# Editing a minibinder against the THUMP domain of ribosomal RNA large subunit methyltransferase K/L

Target, from *Pasteurella multocida*: TQYRVLLWTRLASRILLPIVTCKVYSDLDLYSAVVGQNWLDYFDEKAHFMVDFNGTNREIRHTQFGAMRVKDGIVDYFERVGKPRPNVDKSQPDIRIHAYLNREELVISLDL

Starting binder: GRRYTLYVEFDDGRTATVDAEVRPDVYILTVRHAGFEETRRVPPKSKGPPKGLQPFREVRPPIDEIAERLLILSIADELARNQ

All structures and binding outcomes here were predicted by computation, not measured.

## Mutant 1

Changing binder proline 61 to alanine and alanine 76 to leucine appeared to leave predicted binding equally poor. Neither this helix mutant nor the starting design could be placed reliably on the target. The start remained the reference, the best design so far and the basis for further edits.

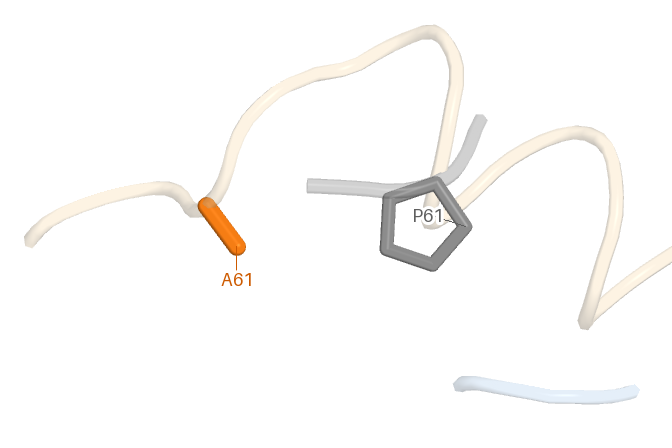
Proline 61 to alanine, with the old binder overlaid on the new pose (old side chain gray, new orange; target residues, otherwise blue, are too distant to draw). Only one of the repeated predictions is pictured each time, with dashes for its possible hydrogen bonds; the text follows the consensus of the predictions, so the two can differ.

## Mutant 2

Phenylalanine 56 to arginine, in the helix, was worth a look because it exchanged an aromatic ring for a charge without moving predicted binding. There was still no dependable pose to interpret, and the edit was dropped.

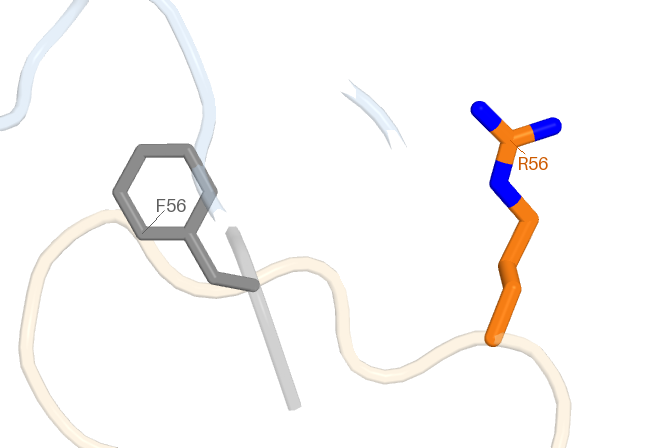
Phenylalanine 56 to arginine, with the old binder overlaid on the new pose and no target residue nearby.

## Mutant 3

The outcome of aspartate 11 to glutamine and aspartate 64 to tyrosine was a large gain in predicted binding. A credible pose emerged, in which the binder's loop residue Gln11 lay against target Leu11, their backbones hydrogen-bonded. On the binder's helix, Tyr64 hydrogen-bonded to the backbone of target Tyr42 and touched target Ile95, Leu110 and Leu112.

Neutral side chains plausibly suited these nonpolar surfaces better than carboxylates, though neither edit was tested alone. This mutant became the reference.

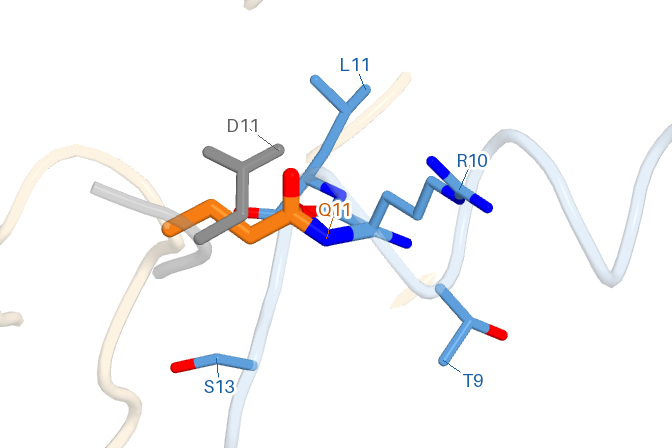
Aspartate 11 to glutamine, beside target Thr9, Arg10, Leu11 and Ser13.

## Mutant 4

With phenylalanine 10 to isoleucine and leucine 79 to phenylalanine, modelled binding was about as strong as in the reference. In the binder's first strand, Phe10 had rested on target Leu11 and Ala12, which the smaller isoleucine only grazed. Helix position 79 made no lasting contact either way. Neither edit was kept.

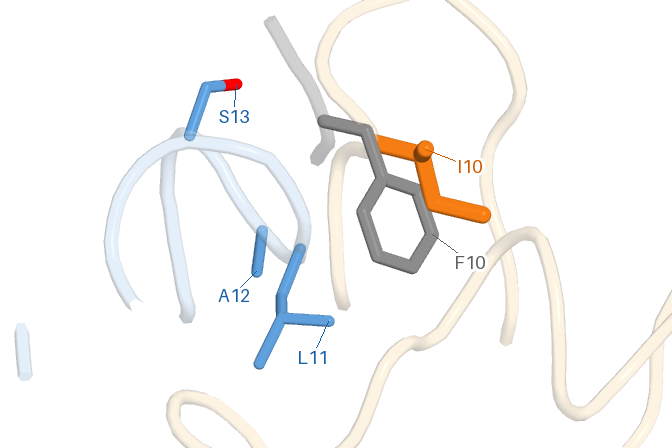
Phenylalanine 10 to isoleucine, beside target Leu11, Ala12 and Ser13.

## Mutant 5

Alanine 34 to aspartate appeared to have no real effect on predicted binding. The pose shifted, but neither side chain at this loop position steadily engaged the target. The reference stood.

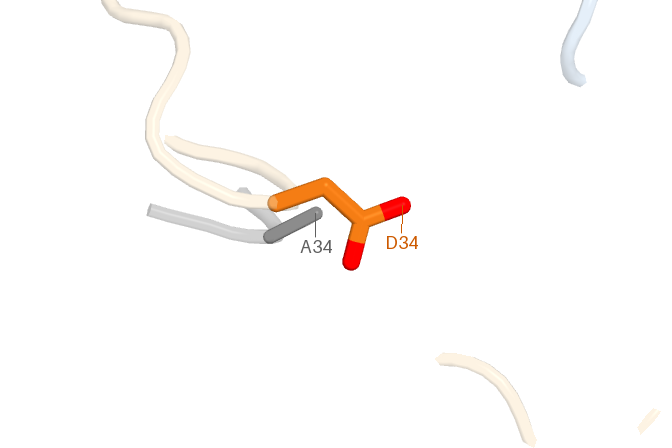
Alanine 34 to aspartate, with no target residue nearby.

## Mutant 6

Phenylalanine 10 to leucine, proline 55 to tyrosine and tyrosine 64 to valine were instructive because together they impaired predicted binding. In a different pose, binder Leu10 touched only target Ala12, and helix position 55 stayed out of contact. Binder Val64 reached target Ile15 but lacked tyrosine's hydrogen bond and broader packing, a possible cause of the loss. All were discarded.

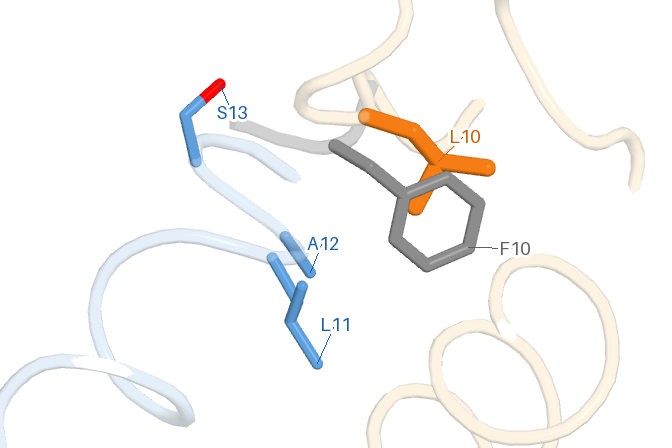
Phenylalanine 10 to leucine, beside target Leu11, Ala12 and Ser13.

## Mutant 7

The outcome of proline 62 to alanine was a large predicted gain in binding. Neither residue held a target contact, but the pose shifted. Binder Glu9 formed a salt bridge with target Arg14, and binder Leu53 settled against target Tyr42 and Leu110, while binder Val8 and Ile63 gave up some packing.

Proline lacks the amide hydrogen needed for helical hydrogen bonding, so alanine may have helped indirectly by letting the helix sit differently. This mutant became the reference.

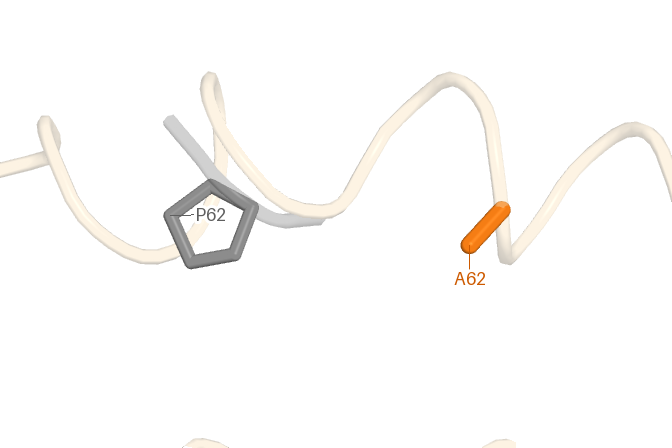
Proline 62 to alanine, with the old binder overlaid on the new pose and no target residue nearby.

## Mutant 8

With histidine 33 to phenylalanine, alanine 34 to aspartate and proline 61 to glycine, predicted binding was stronger than in the reference. These positions, in the third strand, a loop and the helix respectively, had no stable target contacts before or after to explain it. Elsewhere, binder Phe10 reached target Arg10, binder Leu71 reached target Leu7, and binder Gln11 added a hydrogen bond to target Leu11's backbone. All three edits entered the reference.

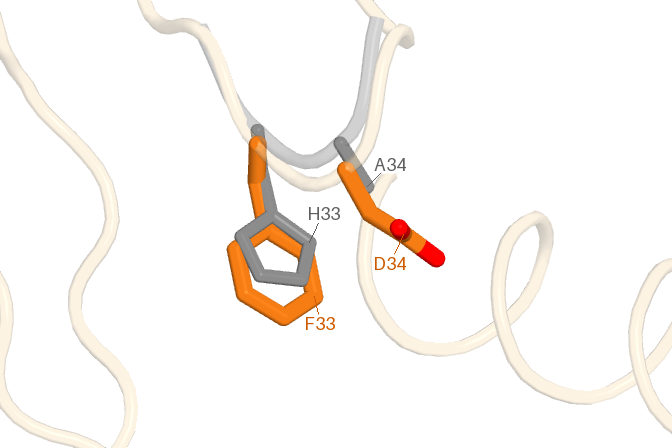
Histidine 33 to phenylalanine and alanine 34 to aspartate, with no target residue nearby.

## Mutant 9

Isoleucine 72 to tyrosine and isoleucine 75 to phenylalanine appeared to impair predicted binding. On the binder's helix, Ile72 had leaned on target Leu7, which tyrosine merely brushed. Binder Phe75 kept isoleucine's contacts with target Tyr3, Leu6 and Leu7 and added Arg10. Bulky rings may have fitted this target helix less well, and both were rejected.

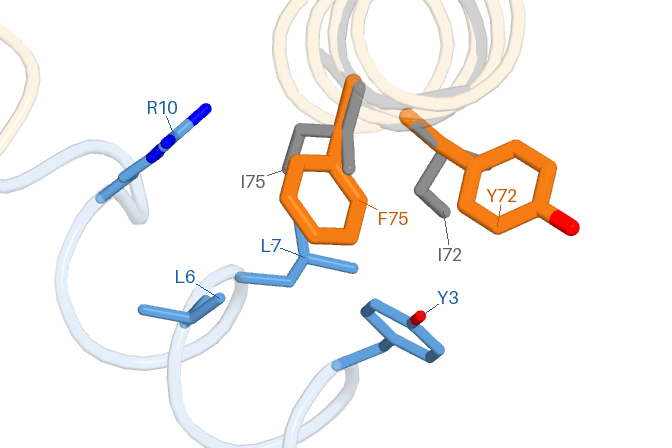
Isoleucine 75 to phenylalanine and isoleucine 72 to tyrosine, beside target Tyr3, Leu6, Leu7 and Arg10.

## Mutant 10

Tyrosine 7 to glutamine and glutamine 11 to methionine deserved attention because they hardly moved predicted binding. Binder strand position 7 lost its packing against target Pro18 but kept its backbone pairing with target Leu16. Binder Met11 gave up glutamine's side-chain hydrogen bonds yet preserved its packing and its backbone bonds to target Arg10 and Leu11. The backbone seemed to matter more here. The reference stayed.

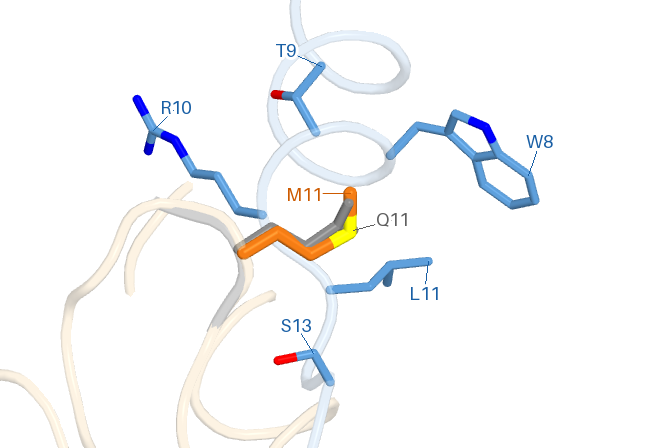
Glutamine 11 to methionine, beside target Trp8, Thr9, Arg10 and Leu11.

## Mutant 11

The outcome of aspartate 12 to histidine and tyrosine 64 to valine was a loss of predicted binding. The binder's loop residue Asp12 had formed a salt bridge with target Arg10, whereas histidine found no steady partner. Binder Val64 retained target Ala12 and Ile15 but lost target Arg14. Either edit could have been responsible, and a new bridge from binder Glu68 to target Arg10 did not compensate. Both were dropped.

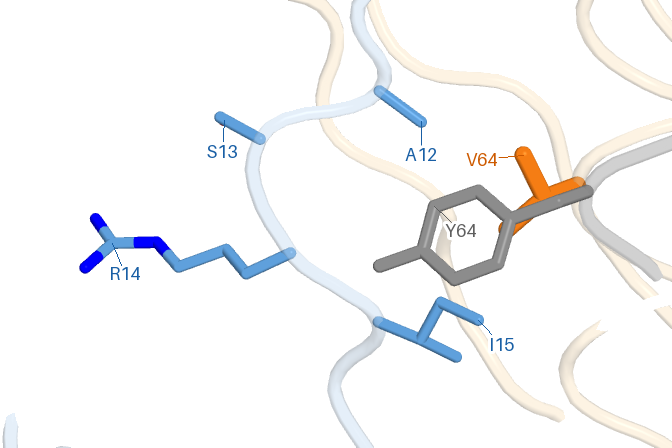
Tyrosine 64 to valine, beside target Ala12, Ser13, Arg14 and Ile15.

## Mutant 12

With leucine 6 to methionine, glutamine 11 to aspartate and isoleucine 75 to glutamate, computed binding was weaker than in the reference. In the binder's first strand, Met6 kept target Ile15 and Leu17 and added Leu112. However, binder Asp11 held only target Leu11, and binder Glu75 only target Leu6. Placing charges against leucines was probably unfavorable, and the mutant was set aside.

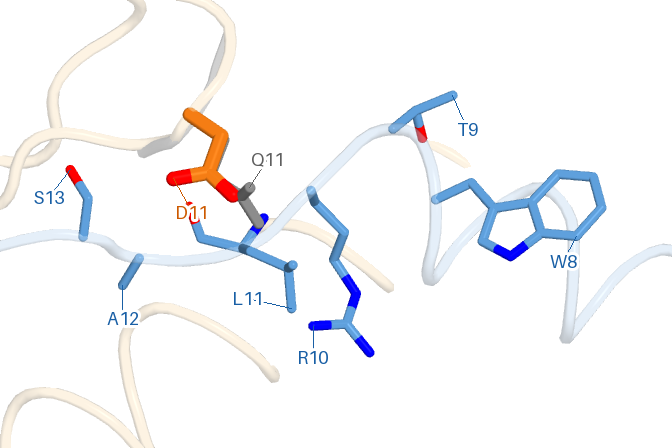
Glutamine 11 to aspartate, beside target Trp8 through Ser13.

## Mutant 13

Threonine 5 to methionine, glutamate 9 to aspartate and isoleucine 75 to methionine appeared to weaken modelled binding. On the binder's strand, position 5 still skimmed target Leu17 and Pro18, and Asp9 preserved glutamate's contacts, including the salt bridge. Binder Met75 traded target Tyr3 for Arg10, while binder Gln11 lost part of its hold. Those changes may have mattered, but no edit was isolated, and none was kept.

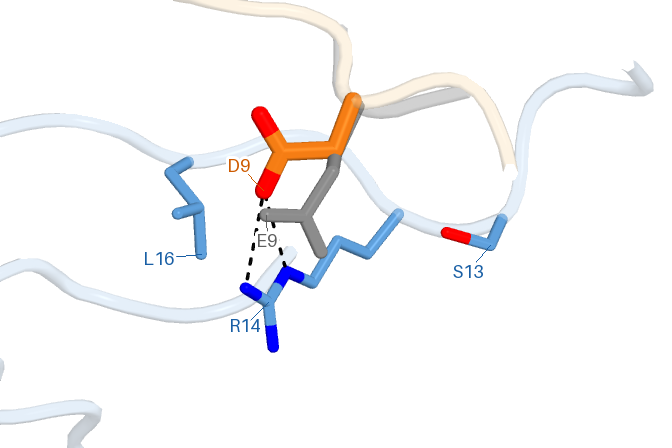
Glutamate 9 to aspartate, beside target Ser13, Arg14 and Leu16.

## Mutant 14

Glutamate 9 to tyrosine and isoleucine 63 to methionine were worth a look because predicted binding stayed about level. Binder Tyr9 lost the salt bridge but kept the backbone bonds to target Ser13 and Arg14, and new packing against target Leu16 perhaps compensated. Binder helix position 63 still touched target Ile15. The reference was unchanged.

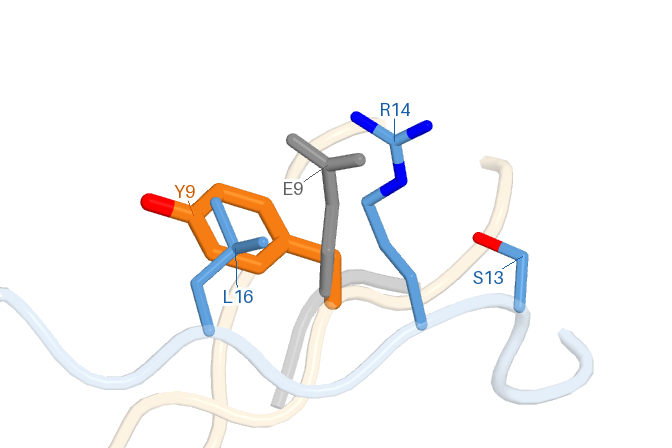
Glutamate 9 to tyrosine, beside target Ser13, Arg14 and Leu16.

## Mutant 15

The outcome of aspartate 12 to tyrosine was a predicted loss of binding. Binder Tyr12 touched target Leu6 and hydrogen-bonded to target Thr9, but the salt bridge to target Arg10 vanished, as did packing on that arginine by binder Phe10 and Gln11. Together with mutant 11, this lone edit suggested that a negative charge here anchored the loop. Aspartate was retained.

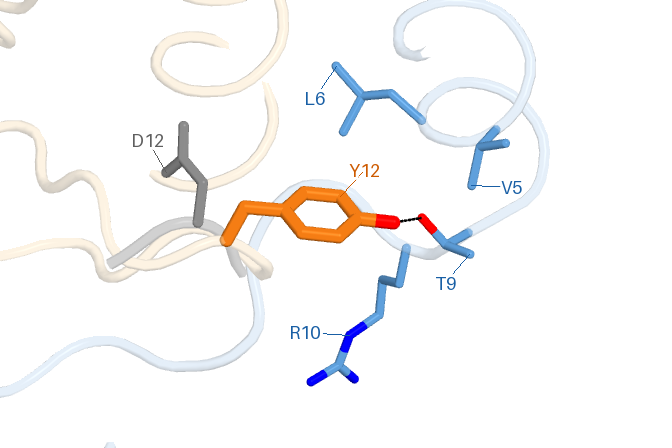
Aspartate 12 to tyrosine, beside target Val5, Leu6, Thr9 and Arg10.

## Mutant 16

With phenylalanine 10 to glutamine and glutamine 11 to asparagine, expected binding roughly matched the reference. Binder Gln10 only grazed the ring's former partners, target Arg10 and Ala12. The shorter binder Asn11 lost target Trp8 and Thr9 but still touched target Arg10 and hydrogen-bonded to target Leu11, which apparently sufficed. Neither edit was adopted.

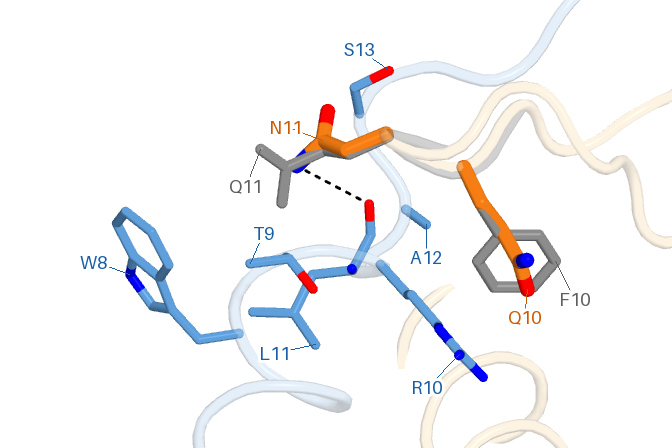
Glutamine 11 to asparagine and phenylalanine 10 to glutamine, beside target Trp8 through Ser13.

## Mutant 17

Valine 42 to isoleucine and isoleucine 75 to glutamate appeared to impair predicted binding. Position 42, in the binder's fourth strand, made no persistent contact either way. Binder Glu75 gained a salt bridge to target Arg10 but lost target Tyr3 and Leu6, suggesting that charge pairing could not replace nonpolar packing there. The reference stood.

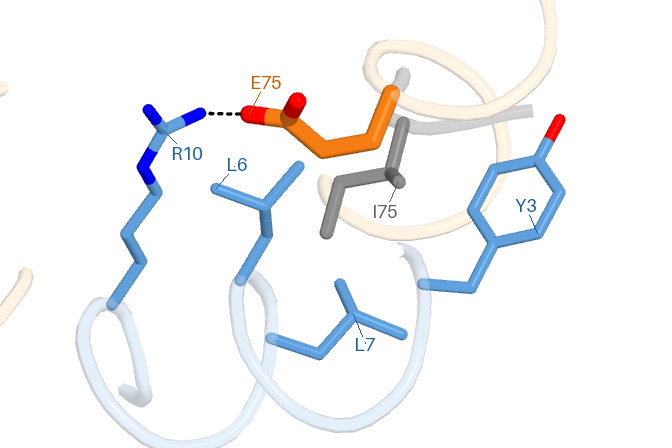
Isoleucine 75 to glutamate, beside target Tyr3, Leu6, Leu7 and Arg10.

## What the predictions favored

The best design was mutant 8: GRRYTLYVEFQDGRTATVDAEVRPDVYILTVRFDGFEETRRVPPKSKGPPKGLQPFREVRGAIYEIAERLLILSIADELARNQ

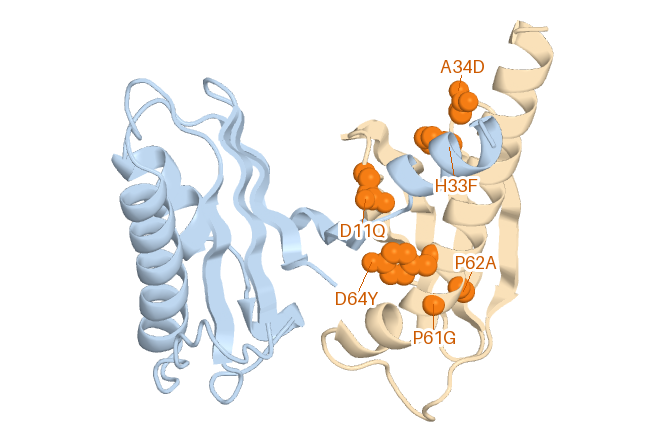
The final complex, with the target pale blue, the binder pale orange and side chains that differ from the start as orange spheres.

Carrying Gln11, Phe33, Asp34, Gly61, Ala62 and Tyr64, this binder had a confidently modelled interface and far better predicted binding than the start.

The predictions favored a binder strand and loop whose backbone, at positions 7, 9 and 11, paired with target Leu16, Arg14, Ser13, Leu11 and Arg10. Several neutral side chains were tolerated at these positions and at 10, whereas position 12 preferred aspartate, facing target Arg10.

Along the binder's helix, they favored alanine over proline at 62, tyrosine at 64 against target Ala12, Arg14 and Ile15, and aliphatic residues at 71, 72, 75 and 79 against the target helix bearing Tyr3, Leu6 and Leu7. Binder Leu6, Leu53 and Phe56 covered further nonpolar surface, including target Leu17, Leu110 and Leu112.

The clearest edit to avoid was replacing binder Asp12. Valine at 64 and every tested replacement of Ile75, whether aromatic, flexible or charged, also accompanied weaker predicted binding, although always alongside other edits.